The binder covers a patch of helices and loops on TrbC, a type-F conjugative transfer system pilin assembly protein from Glaesserella parasuis. Aromatic and aliphatic side chains share this surface with several charged ones.

Target sequence: MSSSVYAKEFKATEPLNLSENEMAYFVSFSIPEQQIVTLIKAAERRNIPIYLNGLVKNDMGATAKAILYLAQKYDIKGVLVDPVRFQHYGINAVPALVKKCGDKFDLVVGNVDIDYALELIRTEGDCK

Starting nanobody (VHH) sequence: EVQLVESGGGLVQAGGSLRLSCVASGITFGDHFLAWYRQPPGNERDWVATIWGGTIDYADSVKGRFTVSRDNAKNTLYLQMNSLEPEDTATYYCWDEAAKIWGQGTLVTVSS

Modelled complex:
């Protein structure tokens, strides 16, 4: 699947209080374990926060257990469940990388290396 | 066509056992996050169990009585249900998180 950068602007009435500049990496349990661990570790090495959408029907018991498993087995520490950020950035497919700059953000969707996603933003994005 | 088909439901007396199967076609389960849910009559779907990579997790109400497993060669997810109680009466559904699809369900009725 090819990857593309999508430049977008925020609506003036959005309620989420975000820093002026952030990067956010989005994953979900639709990604197989071996693959999700690789992606999370790559984002952790770059100090990019990692956000999950919860499991089916937002079952937090099942979601919490899966996160605990990853933490214990792979020493993963920086994963948060934040469906509001998914909605805010319009994340409909994972993995996805967001780089926000002020009122704008770039979005890269697809199973690509995070360094390649950052390079796409640098060359084609609004938030270089 | 992508499809999950559950089977193995039926009428069983309390204390009995059933084994449910969920066979996938059009996709390969592989290492997908798979789950069993159940919907008691007149109620919402409740989580029962998950299997993903190296972890298997159960709802407290079924822990110790139910066992989930998968056979990737047969593209099949199983739920072994032992020591069944009337409260286990429900339609049981298979879910594939990667494919975002449900099966059609299989009815389990546990009589007192």
């Amino acid at each position: 699947m090819s990857s593309s950068v999508y430049a977008k602007e925020f609506k003036a009435t959005e309620p989420l209080n975000l820093s002026e500049n952030e990067m956010a990496y989005f994953v979900s349990f639709s990604i197989p374990e071996q693959q999700i661990v690789t992606l999370i570790k790559a984002a952790e090495r770059r100090n990019i926060p990692i956000y999950l959408n919860g499991l089916v029907k937002n079952d937090m018991g099942a979601t919490a257990k899966a996160i605990l498993y990853l933490a214990q087995k792979y020493d993963i520490k920086g994963v948060l469940v934040d469906p509001v950020r998914f909605q805010h950035y319009g994340i409909n497919a994972v993995p996805a990388l967001v780089k926000k700059c002020g009122d704008k953000f770039d979005l890269v969707v697809g199973n690509v290396d995070i360094d390649y996603a950052l390079e796409l933003i640098r060359t084609e994005g609004d938030c270089k | 066509e992508v499809q999950l088909v559950e089977s193995g439901g039926g009428l069983v007396q309390a204390g009995g056992s059933l084994r449910l199967s969920c066979v996938a076609s059009g996709i390969t389960f592989g290492d997908h996050f798979l789950a069993w849910y159940r919907q008691p009559p007149g109620n919402e779907r409740d989580w029962v169990a998950t299997i993903w990579g190296g972890t298997i997790d159960y709802a407290d109400s079924v822990k110790g009585r139910f066992t989930v497993s998968r056979d990737n060669a047969k593209n099949t997810l199983y739920l072994q249900m032992n020591s069944l109680e009337p409260e286990d009466t429900a339609t049981y559904y298979c879910w594939d998180e990667a494919a975002k699809i449900w099966g059609q369900g299989t009815l389990v009725t546990v009589s007192s």

The target's loops present Phe29, Pro32, Leu55 and Val56, and its helices present Glu33, Lys65, Ala66 and Tyr69. Numbering runs sequentially along each chain rather than by an antibody scheme. All structures and effects of swaps are computed, not measured. Each variant is made from, and compared with, the best binder so far, called the reference.

## Variant 1

Is the target predicted to be bound less tightly after F33L/Y58F?

Prediction: Yes, far less tightly. In the reference, Phe33 of CDR1 rests against target Phe29 and Leu55, and the binder's Tyr58 backbone hydrogen-bonds to target Lys65. The variant cannot be placed reliably, and neither swap can be blamed alone.

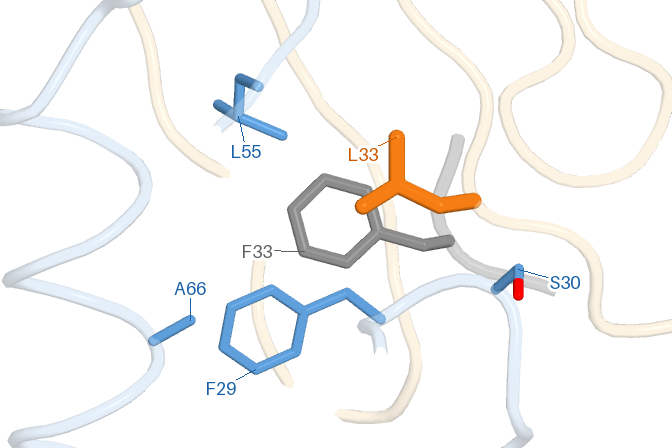
F33L is shown near target Phe29 and Leu55, with the old side chain gray, the new one orange and target residues blue. The close-ups each come from a single predicted structure, whose polar contacts are dashed; some don't hold up in repeat predictions, and the text doesn't count them.

## Variant 2

Does Y58E sacrifice predicted binding strength?

Prediction: Yes, a great deal, and no dependable binding mode emerges. Glutamate could still offer the backbone bond to target Lys65, so that contact does not explain the loss. The ring may instead support the nanobody's own structure.

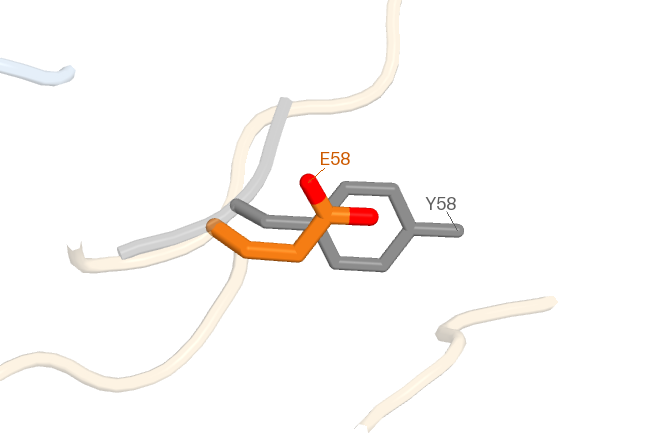
Y58E is shown with no target residue close enough to draw.

## Variant 3

Does T55F/A98G represent an improvement in modelled binding?

Prediction: Yes, an improvement, and it becomes the reference. In CDR2, Thr55 touched only target Tyr69, whereas Phe55 also reaches Lys65 and Ala66. In CDR3, Gly98 nearly gives up the alanine's contact with target Ser30.

Three hydrogen bonds disappear elsewhere, but binder Trp52 gains one to the target's Ile31 backbone, and binder Asp57 forms a salt bridge with target Lys65. Fuller coverage of the helix plausibly helps, though either swap may contribute.

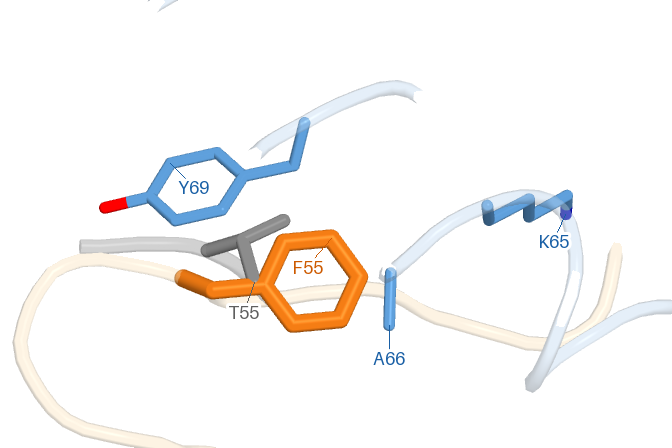
T55F is shown with target Lys65, Ala66 and Tyr69.

## Variant 4

Is the target expected to be held less tightly after F55V/G98D?

Prediction: Yes, far less tightly, with no trustworthy placement. Valine may be too short to cover the helix as binder Phe55 did, or aspartate may fit poorly beside target Ser30.

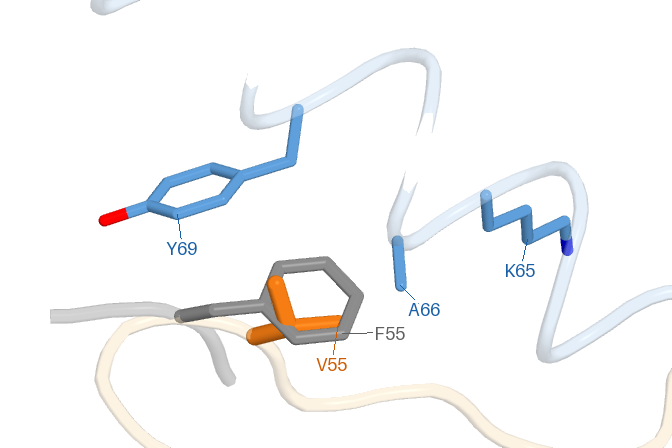
F55V is shown beside target Lys65, Ala66 and Tyr69.

## Variant 5

Does F55L sacrifice computed binding strength?

Prediction: No, strength improves, making this the new reference. Binder Leu55 lets go of target Lys65 but stays against Ala66 and Tyr69, adding a backbone hydrogen bond to the latter. In the framework, Tyr37 regains its bond to the target's Val56 backbone, while Arg45 and Trp47 meet target Lys57 and Lys65, respectively. Leucine, still hydrophobic but less bulky, may let the whole nanobody settle better.

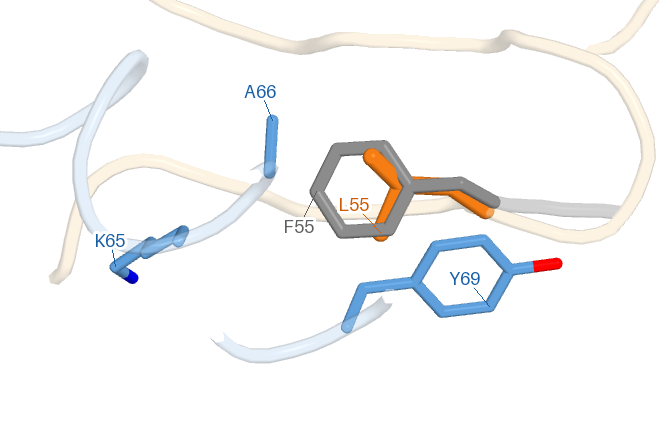
F55L is shown with target Lys65, Ala66 and Tyr69.

## Variant 6

Does L34Q/W52F improve predicted binding?

Prediction: No, it is a large regression. Binder Trp52 lay against target Phe29, Pro32, Glu33, Ile36 and Leu70 and bonded to the Ile31 backbone. Phenylalanine, smaller and without a ring NH, gains target Tyr69 but loses Pro32, Ile36 and that bond. Binder Trp47 also leaves target Asp59 and Ala62. Binder position 34 makes no steady contact either way, though glutamine there could disturb the fold.

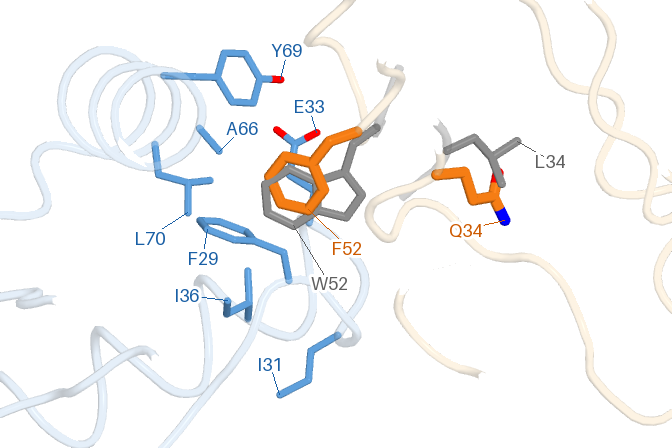
L34Q/W52F is shown with target residues including Phe29, Ile31, Ile36 and Leu70.

## Variant 7

Will the target be bound less tightly in the model after D31L?

Prediction: No, about equally tightly, and the reference stays. Aspartate and leucine both lean on target Pro32, suggesting that this CDR1 contact does not need a charge.

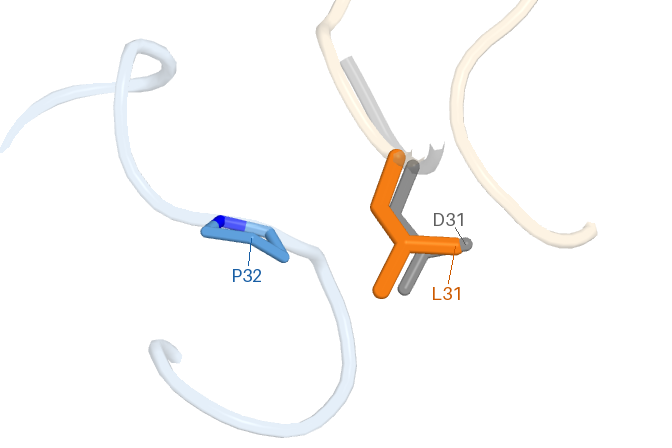
D31L is shown next to target Pro32.

## Variant 8

Does F33V/G53N give up predicted binding strength?

Prediction: Yes, a large amount, leaving the complex uncertain. Valine may fall short of target Phe29 and Leu55, which binder Phe33 reached. Binder Gly53 only grazed target Glu33, but its flexibility may matter to CDR2.

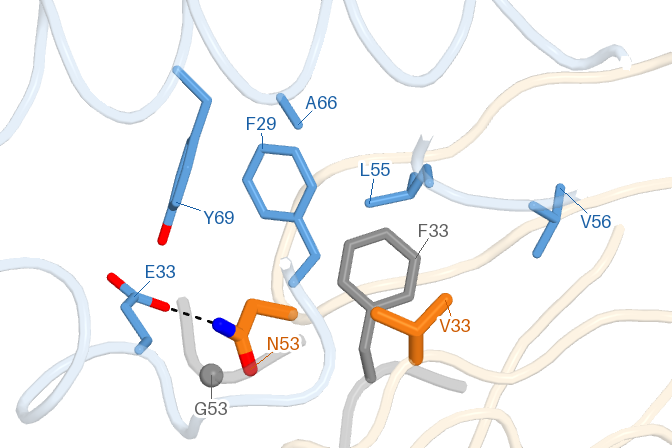
F33V/G53N is shown with target residues including Phe29, Glu33 and Leu55.

## Variant 9

Is L55I/E97L an improvement in computed binding?

Prediction: No, a major regression, without a reliable docked arrangement. Isoleucine branches nearer the backbone than leucine and may sit badly on target Ala66 and Tyr69. Binder Glu97 touched the nonpolar target Phe29 and Leu55, yet a nonpolar replacement does not rescue this pair.

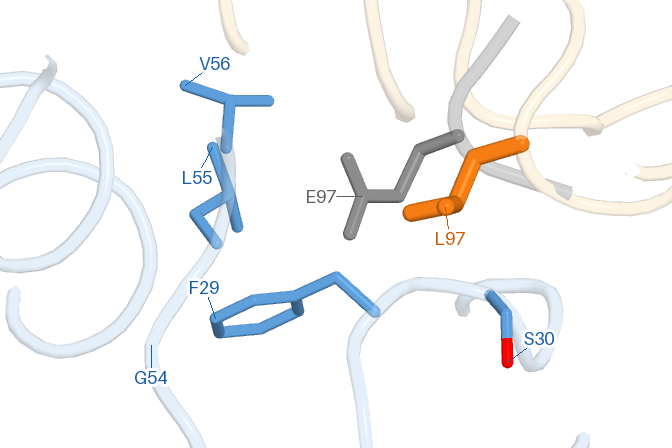
E97L is shown near target Phe29, Ser30 and Leu55.

## Variant 10

Is looser binding expected after E97S/G98S?

Prediction: Yes, plainly looser. Binder Ser98 makes fuller contact with target Ser30, but Ser97 loses target Phe29 and scarcely reaches Leu55. Some framework contacts with target Val56 and Lys57 also vanish. Side-chain length at binder position 97 may matter, although it is not tested alone here.

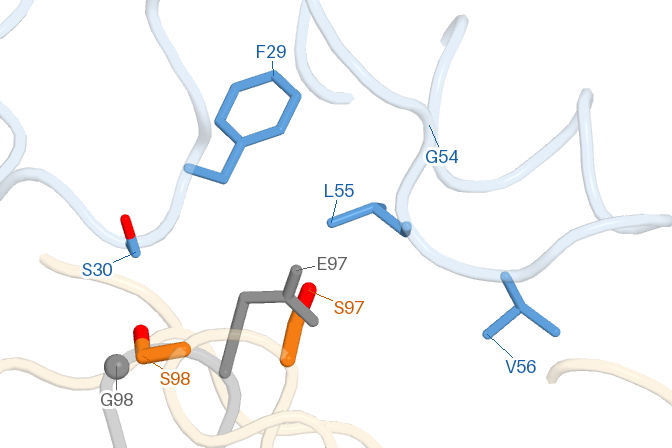
E97S/G98S is shown with target Phe29, Ser30 and Leu55.

## Variant 11

Does W52K sacrifice modelled binding strength?

Prediction: Yes, heavily, and the binder finds no convincing position. A flexible, charged lysine probably cannot replace the broad ring that spanned target Phe29, Pro32, Ile36 and Leu70.

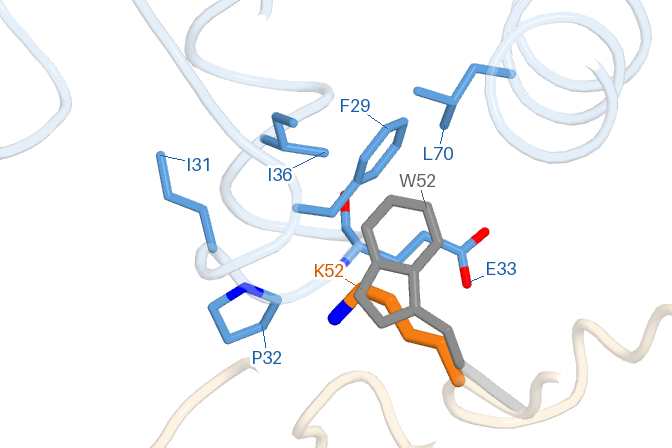
W52K is overlaid on the reference pose, among target Phe29, Ile31, Pro32, Glu33, Ile36 and Leu70.

## Variant 12

Does D31I/F33L represent an improvement in predicted binding?

Prediction: No, a regression. Binder Ile31 still meets target Pro32, and binder Leu33 still meets target Phe29 and Leu55. However, the hydrogen bond from binder Trp52 to the target's Ile31 backbone is lost, so the cost may be indirect.

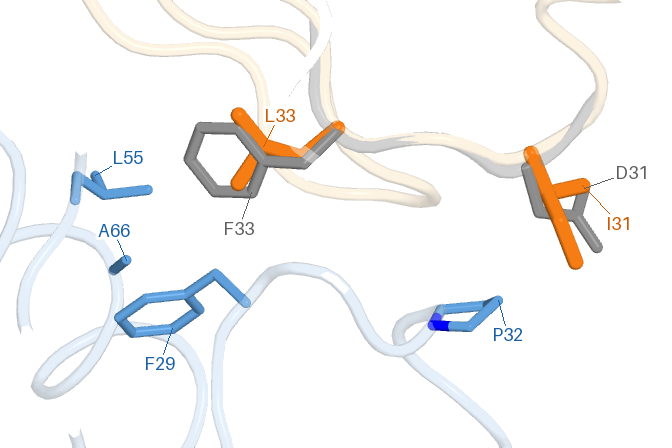
D31I/F33L is shown with target Phe29, Pro32, Leu55 and Ala66.

## Variant 13

Is the target predicted to be held less tightly after F33I?

Prediction: Yes, far less tightly, with no dependable structure for the complex. Isoleucine is hydrophobic too, so the fit against target Phe29 and Leu55 seems to depend on shape. Like valine in variant 8, it branches at the beta carbon.

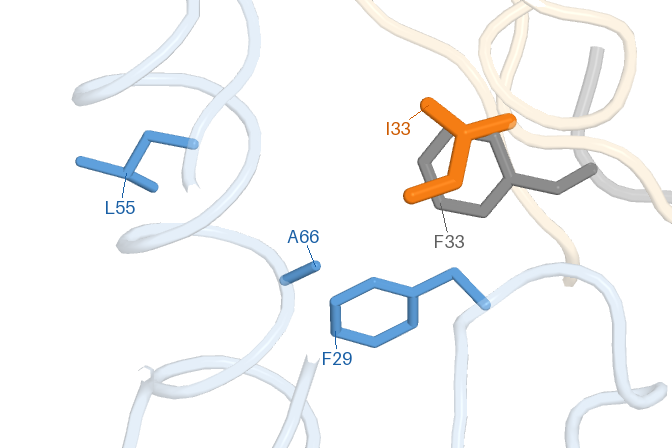
F33I is shown near target Phe29, Leu55 and Ala66.

## Variant 14

Does L55R cost computed binding strength?

Prediction: Yes, a great deal, and placement becomes unreliable. Leucine offered target Ala66 and Tyr69 a compact nonpolar surface. Arginine is longer and positively charged, probably a poor match so near target Lys65.

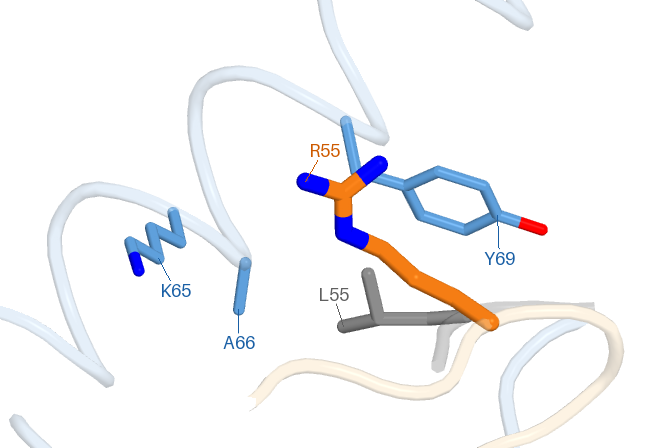
L55R is shown beside target Lys65, Ala66 and Tyr69.

## Variant 15

Does F33L/D57S improve modelled binding?

Prediction: Yes, it improves, and both swaps enter the reference. Binder Leu33 keeps the contacts with target Phe29 and Leu55. Binder Ser57 still touches target Lys65, without the aspartate's salt bridge. Binder Arg45 leaves target Lys57, and binder Lys63 no longer sits close to the like-charged target Lys65.

Relief of that repulsion may offset the lost bridge. F33L appeared earlier in two losing pairs, which hints that D57S helps, but neither swap is tested alone.

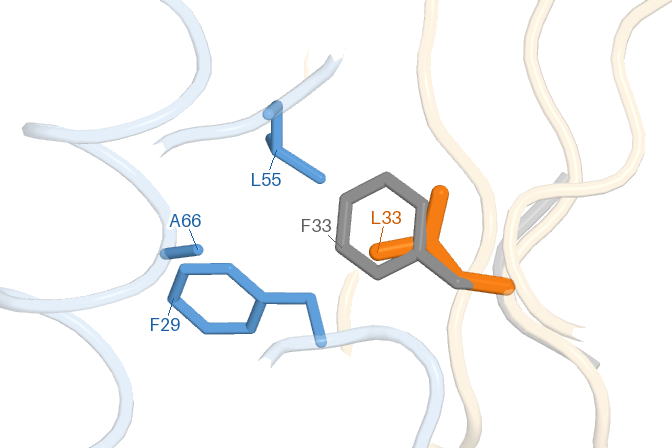
F33L is shown with target Phe29, Leu55 and Ala66.

## Variant 16

Is the target expected to be bound less tightly after E97R?

Prediction: Yes, less tightly. Arginine retains target Phe29 and Leu55, adds Ser30 and hydrogen-bonds to target Asn53, while binder Tyr37 loses target Lys57. These contacts do not readily explain the decline; touching more of the target need not help.

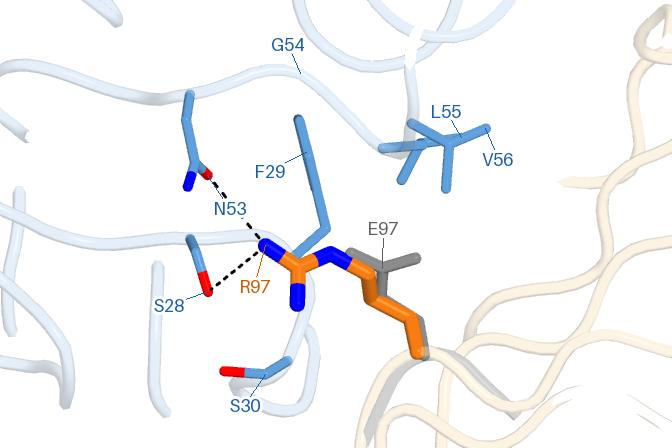
E97R is shown with target residues including Phe29, Ser30, Asn53 and Leu55.

## Variant 17

Does G98Y sacrifice predicted binding strength?

Prediction: Yes, strength is lost. Tyrosine only brushes target Ser30, as glycine did, while binder Tyr37 and Trp102 both lose target Lys57. The added bulk may shift the framework without earning useful contact.

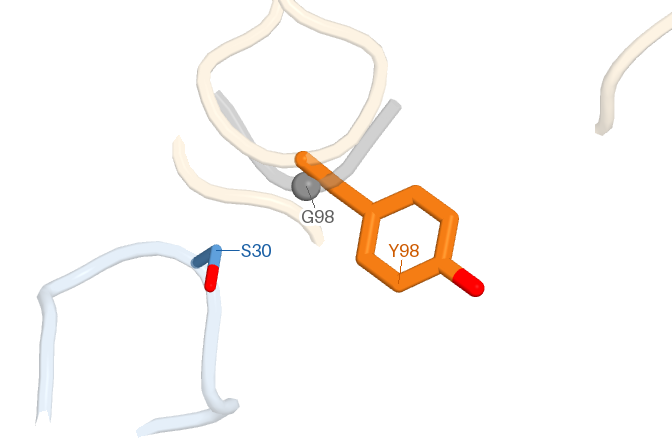
G98Y is shown next to target Ser30.

## Variant 18

Is D31L/S57Y an improvement in computed binding?

Prediction: No, a large regression, with no credible placement. D31L, beside target Pro32, was neutral in an earlier background. Suspicion therefore falls on tyrosine, which may crowd target Lys65 where serine fitted.

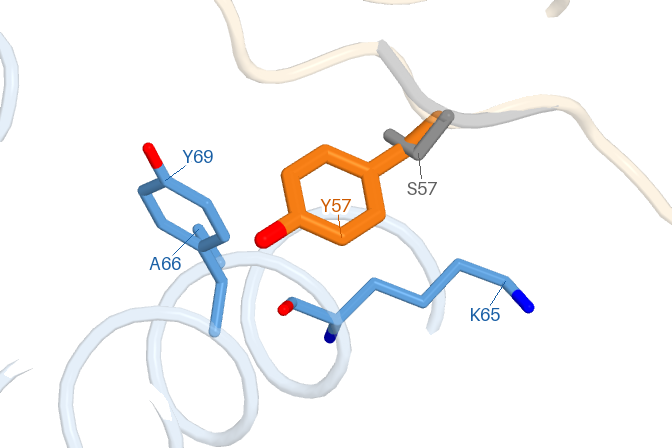
S57Y is overlaid on the reference pose, near target Lys65, Ala66 and Tyr69.

## What the predictions favor

The best design is variant 15, which carries F33L/T55L/D57S/A98G relative to the start. It is predicted to bind far better than the starting nanobody, through a confidently modelled interface.

Final sequence: EVQLVESGGGLVQAGGSLRLSCVASGITFGDHLLAWYRQPPGNERDWVATIWGGLISYADSVKGRFTVSRDNAKNTLYLQMNSLEPEDTATYYCWDEGAKIWGQGTLVTVSS

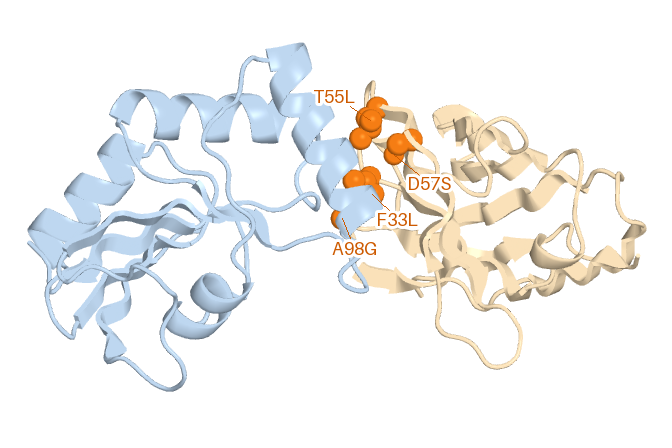
The final complex is shown with the target pale blue, the binder pale orange and side chains that differ from the start as orange spheres.

The predictions favor tryptophan at binder position 52, covering the hydrophobic patch around target Phe29, Ile36 and Leu70 while bonding to the Ile31 backbone. They favor leucine at binder position 55, against target Ala66 and Tyr69. Binder position 33 takes phenylalanine, or leucine when paired with Ser57, against target Phe29 and Leu55. Binder Glu97 outperforms the alternatives tried, small residues appear to suit positions 57 and 98, and position 31 accepts aspartate or leucine.

The binder's aromatic Tyr37, Trp95 and Trp102 gather around target Val56, and its Trp47 meets target Asp59, Ala62 and Lys65, although no swap tests these positions.

On the binder, the predictions argue against positive charge at 52, 55 or 97, glutamate at 58, and bulky rings at 98 and probably 57. They also disfavor beta-branched residues at 33 and perhaps 55, where the evidence comes only from paired swaps. On this surface, a hydrophobic side chain appears to help only when its shape fits.